An asparagine in a loop just past a helix sat at the center of this site on the target, an Mth938-like domain-containing protein from Gammaproteobacteria. The binder was a 118-residue nanobody. All structures and changes in binding described here were predicted by computation, and none was measured.

Target sequence: MQFSKEKNLDTSIRSVESGRILVGEEYISHSLVLNADEIIGRWMGPNADHTSFDQIKYILEKEPDVIIFGTGDKSVIPQRNLVFDLAKKNIGIEVMTSTAAAKTFNILISEGRNPVAIIIID

Starting nanobody: QVQLVESGGGLVQPGGSLRLSCVASGFTSSDYINNWFRQAPGKEREFVAGVYVAFNLIYYADSVKGRFTVSRDDAKNTVYLQMNSLKPEDTGVYYCKRKDFWTGVVLWGQGTQVTVSS

Predicted starting complex, target first:
């Protein structure tokens, strides 16, 4: 009996710790952007409450079905215009702590979804 | 299965009102985006208005702001588009589109015709 629950293990987020994140077998000590296939890059932008659509527009080239924004240890509210600009394109953005974002990201990639996660490491 | 069915279209005079309904049948989550689009003959489908339930946010295209209102009745699994002060330029087929966060399912309705003509 064959199951496909373990898709995309290469970018699975194994832990979120103070000052670093374990992605697959690699510790990373900076904020990052990733999807099911790769670490896309370092996140150089602000937290979700000051992120504009222009700053994440390049992510849309990966054709995400949803964006997960991990905001570190604290809850923040995203800019209204960011949410509107994405929603008009039928792209959801969900904002949560970085630990919750890691768990949500892992669930979505295991289910074959196409999320892009932005994870703040602080 | 899960379906969206639009209703409430029709022929009205300029300045009139219509209320469109978008009824979701089957199971849907409470975390979704529900957008209204319209398409006039010979033109591309254009965004009209929508709601992003997780943020309790409602938003509108500039061309309809102040005239159209989005609302929800969660007990009936229905999203409404109240259209007031209708203009001939509002004529077209109105479509409802919904995307569920957790399942990723995207649904379109089949559309309802709105014609604004004297």
């Amino acid at each position: 009996m064959q199951f496909s629950k373990e898709k995309n293990l290469d970018t699975s987020i194994r832990s979120v710790e103070s000052g670093r994140i374990l992605v697959g077998e690699e510790y990373i000590s900076h904020s990052l952007v990733l999807n099911a296939d790769e670490i896309i890059g370092r996140w150089m932008g602000p937290n979700a409450d000051h992120t504009s659509f222009d700053q994440i527009k390049y992510i849309l080239e990966k054709e995400p079905d949803v964006i997960i924004f991990g905001t570190g240890d604290k809850s923040v509210i995203p800019q209204r215009n960011l949410v509107f600009d994405l929603a008009k394109k039928n792209i959801g953005i969900e904002v949560m702590t970085s630990t919750a974002a890691a768990k949500t990201f892992n669930i979505l990639i295991s289910e074959g979804r196409n999320p892009v996660a932005i994870i703040i490491i602080d | 299965q899960v379906q969206l069915v639009e209703s409430g279209g029709g022929l009205v005079q300029p300045g009139g009102s219509l209320r469109l309904s978008c009824v979701a049948s089957g199971f849907t989550s409470s975390d979704y985006i529900n957008n209204w689009f319209r398409q006039a003959p010979g033109k591309e489908r254009e965004f009209v208005a929508g709601v992003y339930v997780a943020f309790n946010l409602i938003y509108y295209a500039d061309s309809v702001k102040g005239r159209f209102t989005v609302s929800r009745d969660d007990a009936k699994n229905t999203v409404y588009l109240q259209m007031n002060s209708l203009k001939p330029e509002d004529t077209g087929v109105y479509y409802c589109k919904r995307k569920d966060f957790w399942t990723g399912v995207v649904l379109w309705g089949q559309g309802t015709q709105v014609t604004v003509s004297s």

Numbering runs sequentially along each chain and follows no antibody scheme. At the start, that asparagine, target Asn90, lay against binder Ile33 in CDR1 and Lys97 and Lys99 in CDR3. CDR2 covered the target helix bearing Val83, Phe84 and Ala87, while CDR3 extended toward target Val66, Glu94 and Arg113. Each variant was made from the best design so far, called the template, and compared with it.

## Variant 1: K97S and W102D

Binding to the target, given K97S and W102D in CDR3, was predicted to drop sharply. Binder Lys97 had rested against target Asn90, and the Trp102 backbone had hydrogen-bonded to target Arg113. The variant could not be placed reliably, so the effects of the shorter serine and the new negative charge could not be traced. Neither was kept.

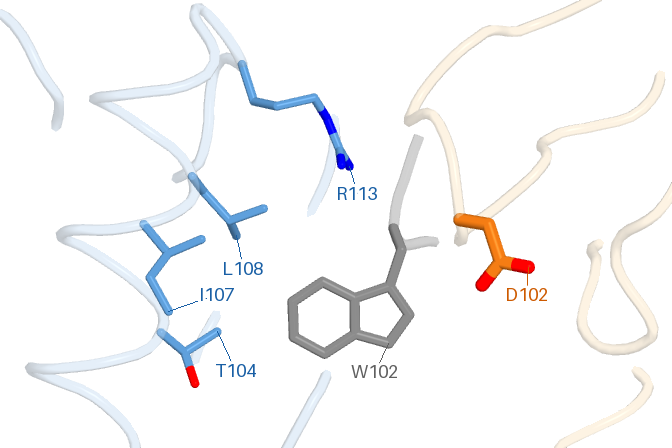
W102D near target Thr104, Leu108 and Arg113, with the old side chain gray, the new one orange and target residues blue, as in all close-ups. These views use one predicted model apiece and draw its polar contacts as dashes; the description keeps to bonds found in a majority of the models.

## Variant 2: K99H and F101W

The CDR3 mutations K99H and F101W likely disfavored complex formation, by a large computed margin. Binder Lys99 had lain along target Asp65 and Asn90 and hydrogen-bonded to their backbones, whereas histidine kept only the bond to Asn90. Binder Trp101 touched the same residues as phenylalanine, but the nanobody shifted. Shorter reach at 99 or extra bulk at 101 may have been responsible, and the template stayed.

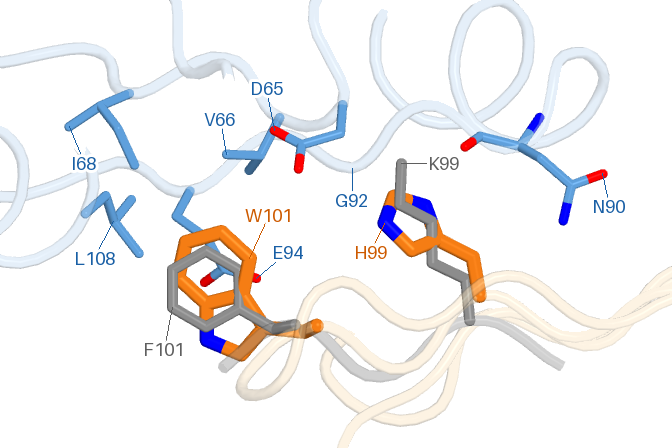
K99H and F101W among target Asp65, Val66, Ile68, Asn90 and Glu94.

## Variant 3: G104R

For G104R in CDR3, the prediction was much weaker binding than the template's. The glycine had only grazed target Arg113, and with arginine no dependable complex emerged. A long cation may have been crowded there or repelled by Arg113, or the loop may have needed glycine's flexibility. The glycine was retained.

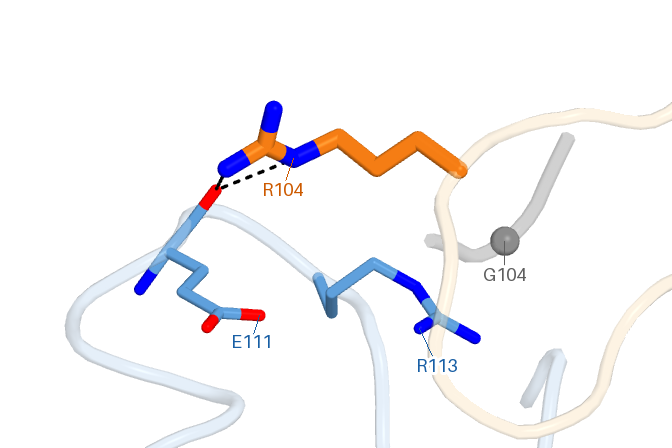
G104R beside target Glu111 and Arg113.

## Variant 4: F55Y

Predicted binding rose with F55Y in CDR2. The phenylalanine had nestled against target Pro78, Val83 and Ile93. Tyrosine kept the ring on Pro78 and Val83 and formed a hydrogen bond to the Ile93 backbone. Its hydroxyl probably suited a spot where a nonpolar patch met the polar backbone of a strand. This variant became the template.

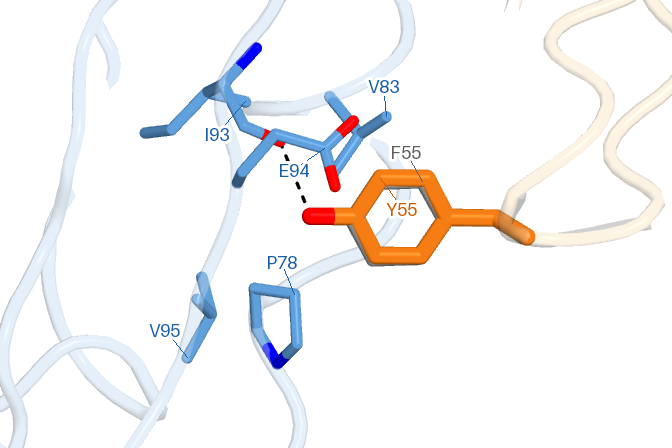
F55Y with target Pro78, Val83 and Ile93.

## Variant 5: A54L and V106L

A54L in CDR2 and V106L in CDR3 were together predicted to favor complex formation. Binder Leu106 settled against target Asn90, which the shorter valine had scarcely reached, while position 54 still only brushed target Glu94. Binder Ile33 gained packing on target Asn90 and Ile91, although binder Lys99 lost its bond to Asn90 and Trp102 left target Thr104. A closer fit around Asn90 may have outweighed those losses. Both leucines were carried forward.

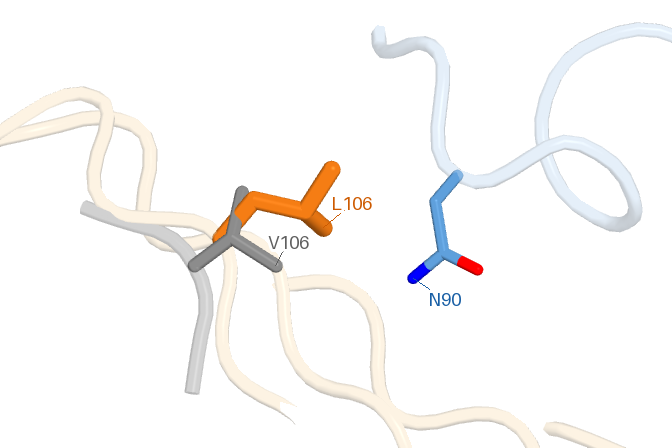
V106L next to target Asn90.

## Variant 6: Y52W and L57A

With Y52W and L57A in CDR2, computed binding was greatly weakened relative to the template. Binder Tyr52 had covered target Val83, Ala87 and Gly92 and hydrogen-bonded to Glu94 and the Ile93 backbone, while binder Leu57 had touched target Val83 and Phe84. The variant had no trustworthy placement and was dropped. Tryptophan lacks tyrosine's hydroxyl and alanine offers little nonpolar surface, so either could have hurt.

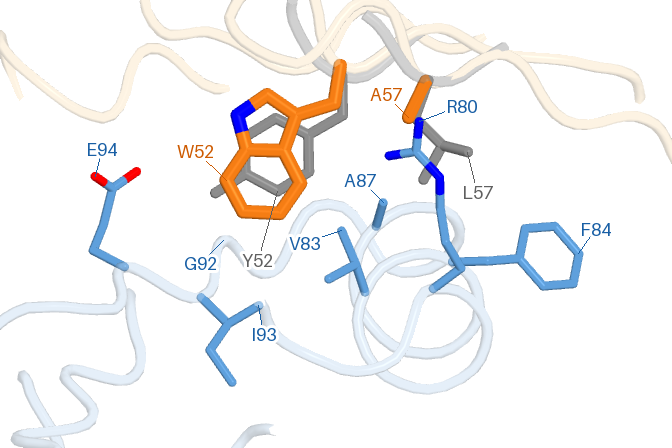
Y52W and L57A laid onto the template's pose, near target Val83, Phe84, Ala87 and Ile93.

## Variant 7: K99R and F101R

Given K99R and F101R in CDR3, modelled binding rose. Binder Arg99 stayed against target Asp65, gained packing on Asn90, and bonded to the Asn90 backbone in place of that of Asp65. Binder Arg101 traded phenylalanine's packing on target Val66, Ile68 and Glu94 for a salt bridge with Glu94, keeping its backbone bond to Arg113.

Around target Glu94, binder Leu54 made contact, the like charge of Asp31 was no longer close, and Tyr52 lost its hydrogen bond. Better charge pairing plausibly helped, though neither arginine was tested alone. Both entered the template.

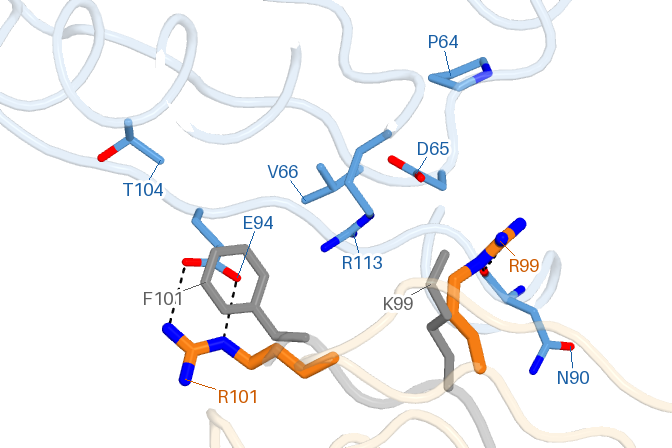
K99R and F101R with target Asp65, Asn90, Glu94 and Arg113.

## Variant 8: Y55Q and R101L

Y55Q in CDR2 and R101L in CDR3 were predicted to disfavor complex formation. Binder Gln55 preserved the bond to the target Ile93 backbone but no longer touched Pro78. Binder Leu101 lay against target Gly92 and could form no salt bridge with Glu94, which again had binder Asp31 nearby. Losing the ring, the charge or both probably explained the decline, and the pair was set aside.

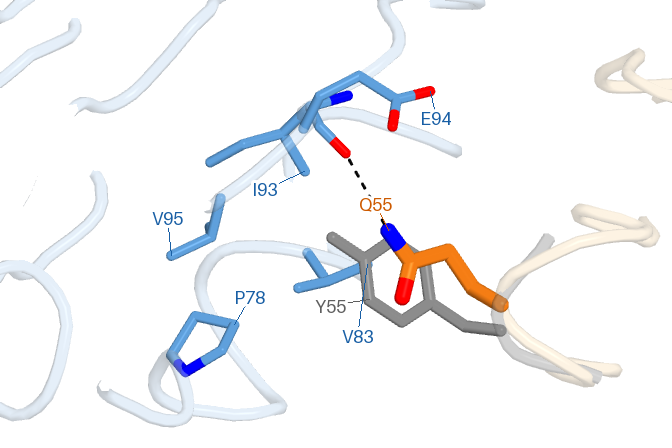
Y55Q beside target Pro78, Val83 and Ile93.

## Variant 9: Y59W, R98L and R99Y

The prediction for Y59W in CDR2 with R98L and R99Y in CDR3 was far weaker binding. In the template, Tyr59 had spanned target Phe84, Ala87 and Lys88, binder Arg98 had skimmed target Asn90, and binder Arg99 had engaged target Asp65 and Asn90. Without a credible model of the new complex, the loss could not be assigned to any one mutation. All were discarded.

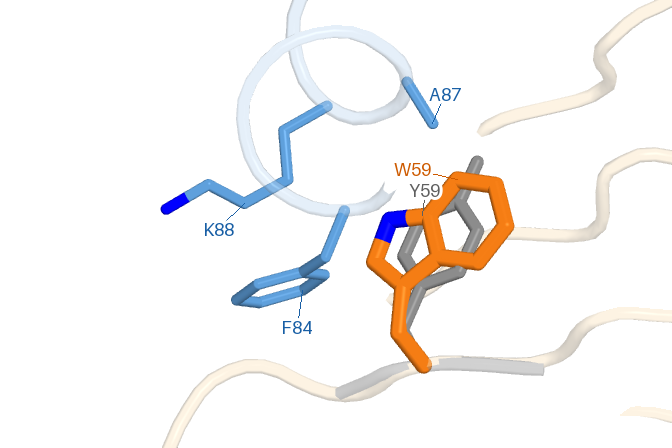
Y59W overlaid on the template's pose, with target Phe84, Ala87 and Lys88.

## Variant 10: N35M, R98E and G104D

Expected binding fell steeply with N35M in CDR1 and R98E and G104D in CDR3. Binder Asn35 had hydrogen-bonded to target Asn90 and the backbones of Ala87 and Lys88, a role methionine's side chain cannot fill. The other mutations added negative charge at the fringe of the interface, with position 104 near target Asp65. Either effect could have mattered, but the variant's position on the target was uncertain. The template stood.

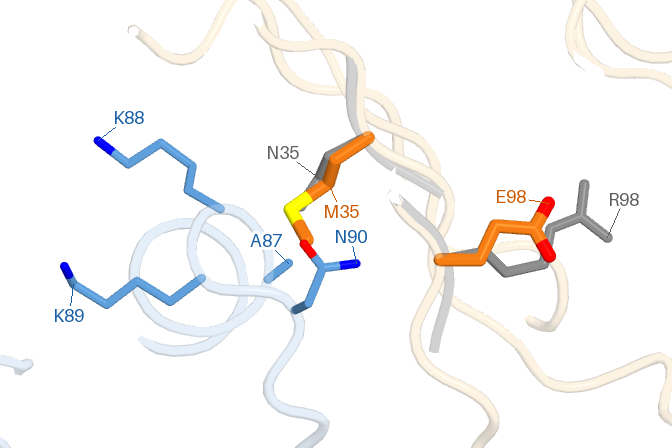
N35M and R98E superimposed on the template's pose, near target Ala87, Lys88 and Asn90.

## Variant 11: V105I

V105I in CDR3 likely left complex formation unaffected, according to the prediction. Neither valine nor isoleucine made lasting contact with the target, which probably explained why an extra methyl group mattered so little. Binder Leu57 picked up contact with target Phe84 without evident benefit, and the mutation was not adopted.

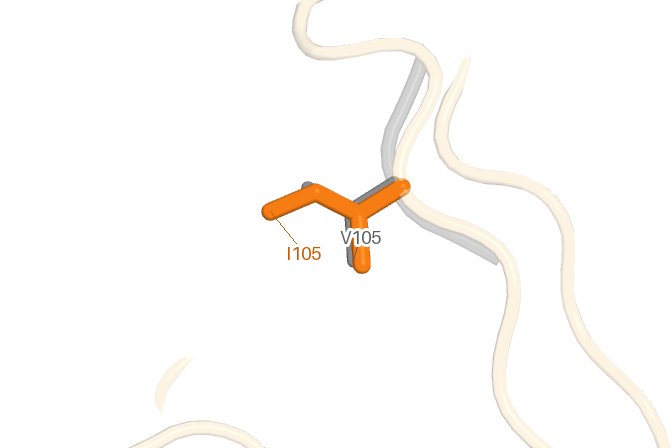
V105I, with no target residue near enough to be drawn.

## Variant 12: K97N, T103D and L106T

For K97N, T103D and L106T in CDR3, computed binding was much poorer than the template's. Binder Lys97 and Leu106 had both pressed on target Asn90, with Lys97 also bonding to it through its own backbone, while Thr103 had lightly touched target Arg113. No reliable arrangement was found for the variant, and it was not kept. The shorter polar side chains at 97 and 106 may have left Asn90 poorly covered.

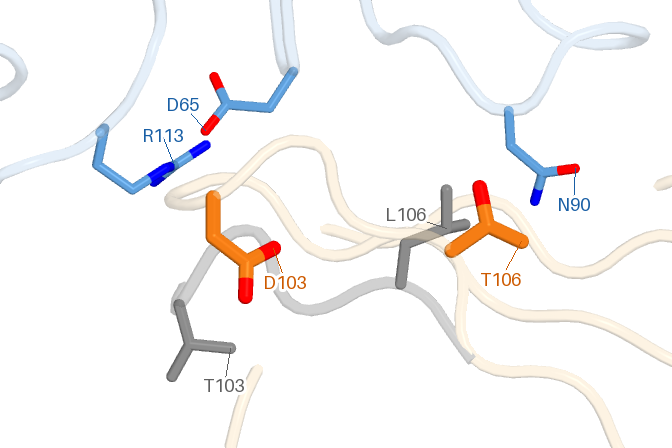
T103D and L106T laid onto the template's pose, beside target Asp65, Asn90 and Arg113.

## Variant 13: D31R, V53T and W102A

Binding was predicted to rise with D31R in CDR1, V53T in CDR2 and W102A in CDR3. Binder Asp31 had made no steady contact in the template, whereas Arg31 formed a salt bridge with target Glu94. Binder Arg101 now also packed against Glu94, though it came near the like charge of target Arg113.

Binder position 53 stayed off the target, and Ala102 kept the backbone bond to Arg113, suggesting that the tryptophan ring was dispensable. The charge reversal was a plausible source of the gain but was not isolated. All three mutations joined the template.

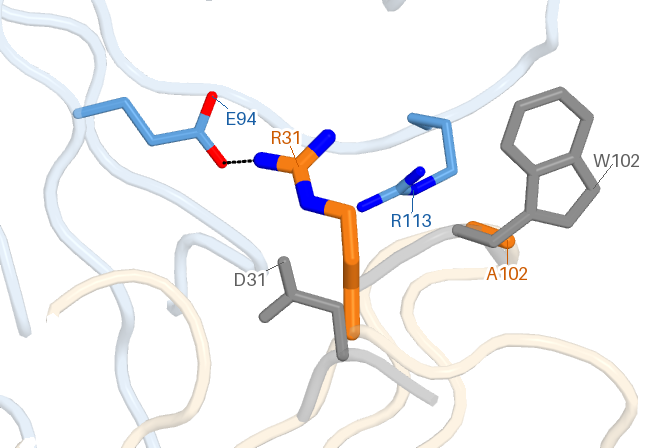
D31R and W102A with target Glu94 and Arg113.

## Variant 14: Y55I and L57T

In the model, Y55I and L57T in CDR2 strongly disfavored complex formation. Binder Tyr55 had lain on target Pro78 and Val83 and bonded to the Ile93 backbone, and binder Leu57 had met target Phe84. The variant could not be positioned with confidence and was dropped. The shorter, beta-branched replacements may have failed to cover this patch, and isoleucine had no hydroxyl to offer Ile93.

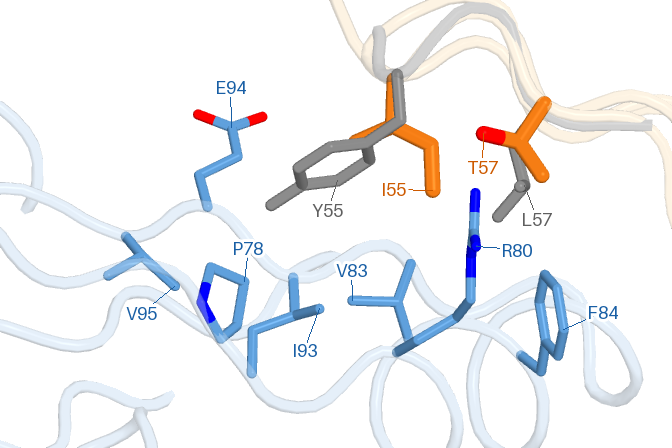
Y55I and L57T overlaid on the template's pose, near target Pro78, Val83, Phe84 and Ile93.

## Variant 15: I33M and R99K

With I33M in CDR1 and R99K in CDR3, predicted binding was greatly weakened relative to the template. Binder Met33 still touched target Ala87, Asn90 and Ile91 but lost its backbone bond to Asn90. Binder Lys99 bonded to the target backbone at Asp65 and Asn90 instead of Pro64 and Asn90, without arginine's packing. Bonds from binder Asn35 to target Lys88 and from binder Lys97 to Asn90 also disappeared. These conservative mutations seemed to loosen the whole network around the loop, and neither was kept.

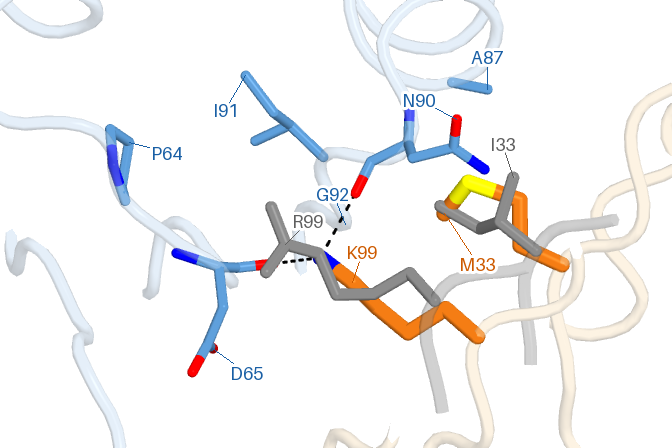
I33M and R99K among target Pro64, Asp65, Ala87, Asn90 and Ile91.

## Variant 16: N35H

Given N35H alone in CDR1, computed binding dropped sharply. The asparagine had bonded to target Asn90 and to the Ala87 and Lys88 backbones at the end of the helix, and histidine yielded no convincing complex. Histidine can also form hydrogen bonds, so the size and geometry of the small amide probably mattered. Binder Asn35 remained.

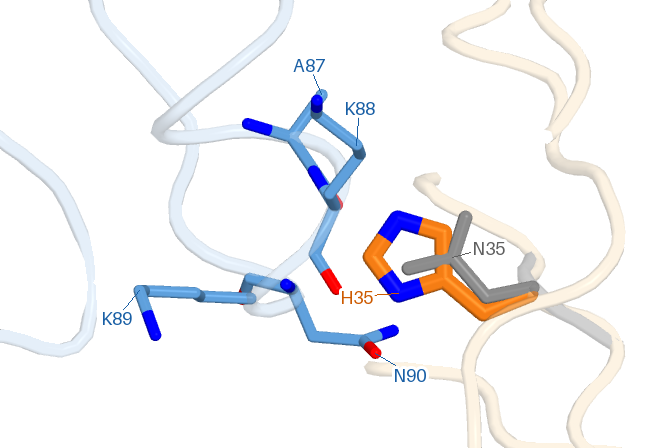
N35H superimposed on the template's pose, with target Ala87, Lys88 and Asn90.

## Variant 17: L54F, R99Y and G104S

L54F in CDR2 with R99Y and G104S in CDR3 was expected to disfavor complex formation. Binder Phe54 lost leucine's contact with target Glu94, and Tyr99 lay against target Asp65 and Asn90 without arginine's bonds to the target backbone. Binder Ser104 gained hydrogen bonds to target Asp65 and Arg113, but binder Thr103 lost its backbone bond to Arg113. The new bonds apparently did not offset the losses, and the template was unchanged.

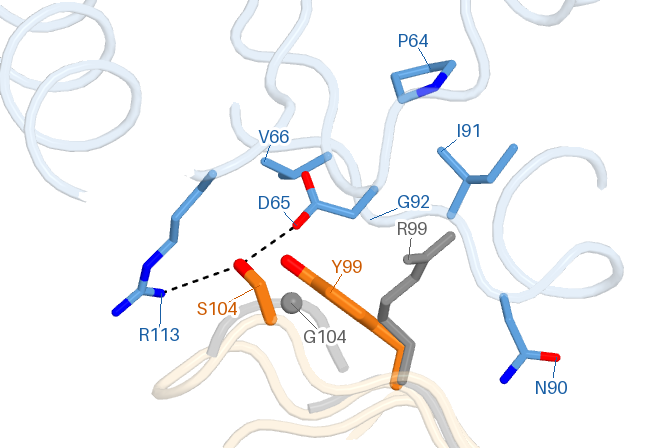
R99Y and G104S near target Pro64, Asp65, Asn90 and Arg113.

## Variant 18: Y52I and L57G

For Y52I and L57G in CDR2, the prediction was weaker binding than the template's. Binder Ile52 touched target Phe84 and Ala87 but gave up tyrosine's contacts with Val83, Gly92 and the Ile93 backbone, while binder Gly57 hardly reached Phe84. Binder Tyr55 also lost its bond to Ile93, and Arg101 lost its packing on target Glu94 and its bond to Arg113. Trimming CDR2 thus appeared to unsettle CDR3 as well, and the pair was not adopted.

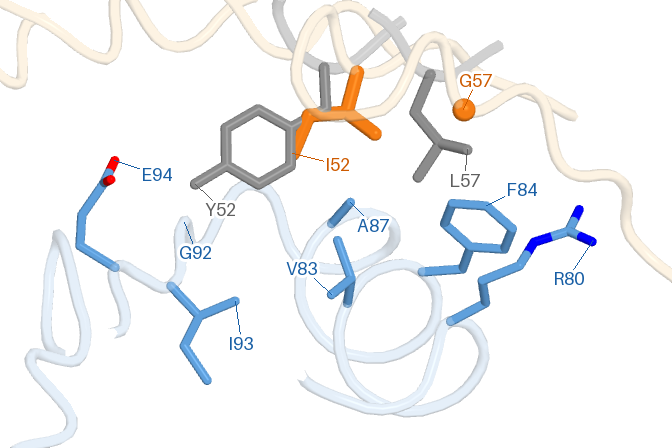
Y52I and L57G with target Val83, Phe84, Ala87, Gly92 and Ile93.

## Variant 19: Y55F and R101K

Predicted binding fell far below the template's with Y55F in CDR2 and R101K in CDR3. Binder Phe55 kept contact with target Val83 but lost Pro78 and the bond to Ile93. Binder Lys101 retained the salt bridge with target Glu94 without packing against it, and the nanobody shifted. The result fitted the earlier benefit of F55Y, although lysine may have added to the loss. Neither mutation was kept.

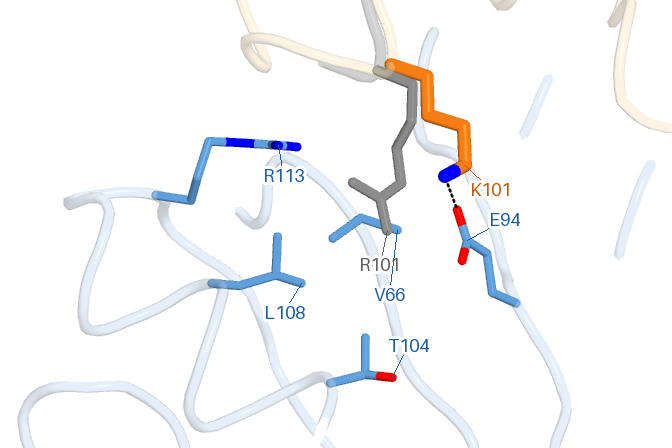
R101K beside target Val66, Glu94 and Arg113.

## The final design and what the target favored

Variant 13 was the best design overall, with far better predicted binding than the start and a confidently modelled interface. It carried D31R, V53T, A54L, F55Y, K99R, F101R, W102A and V106L.

Final nanobody: QVQLVESGGGLVQPGGSLRLSCVASGFTSSRYINNWFRQAPGKEREFVAGVYTLYNLIYYADSVKGRFTVSRDDAKNTVYLQMNSLKPEDTGVYYCKRRDRATGVLLWGQGTQVTVSS

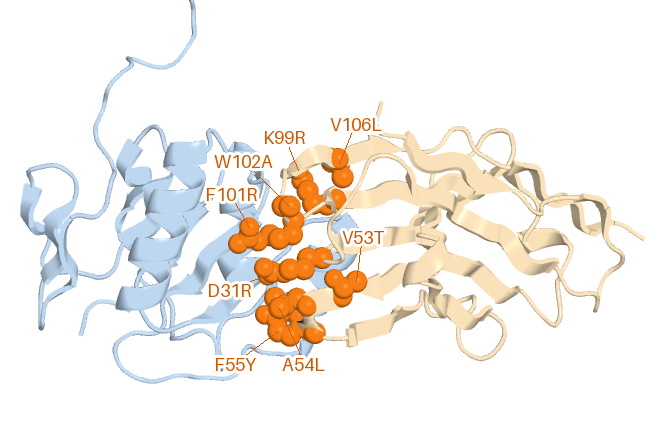
The whole final complex, with the target pale blue, the binder pale orange and side chains that differ from the start as orange spheres.

The predictions favored a binder that enclosed target Asn90 and hydrogen-bonded to the nearby backbone. That meant a small amide at binder position 35, aliphatic packing from Ile33 and Leu106, and the long side chains of Lys97 and Arg99. Over the target's helix and adjoining strand, they favored binder tyrosines at 52, 55 and 59 with leucine at 57, the rings covering nonpolar surface while Tyr52 and Tyr55 bonded to the target Ile93 backbone. Near target Glu94 they favored positive charge, supplied by binder Arg31 and Arg101, with Leu54 alongside. Target Arg113 was held by the binder backbone at 102 and 103, and alanine sufficed at 102.

The predictions argued against replacing binder Asn35 or Gly104, removing the ring or hydroxyl at 55, shrinking 57 or 97, and exchanging the arginines at 99 and 101, even for lysine. The preferences at 35, 55 and 104 were supported by single mutations, while the others were inferred from mutations made together.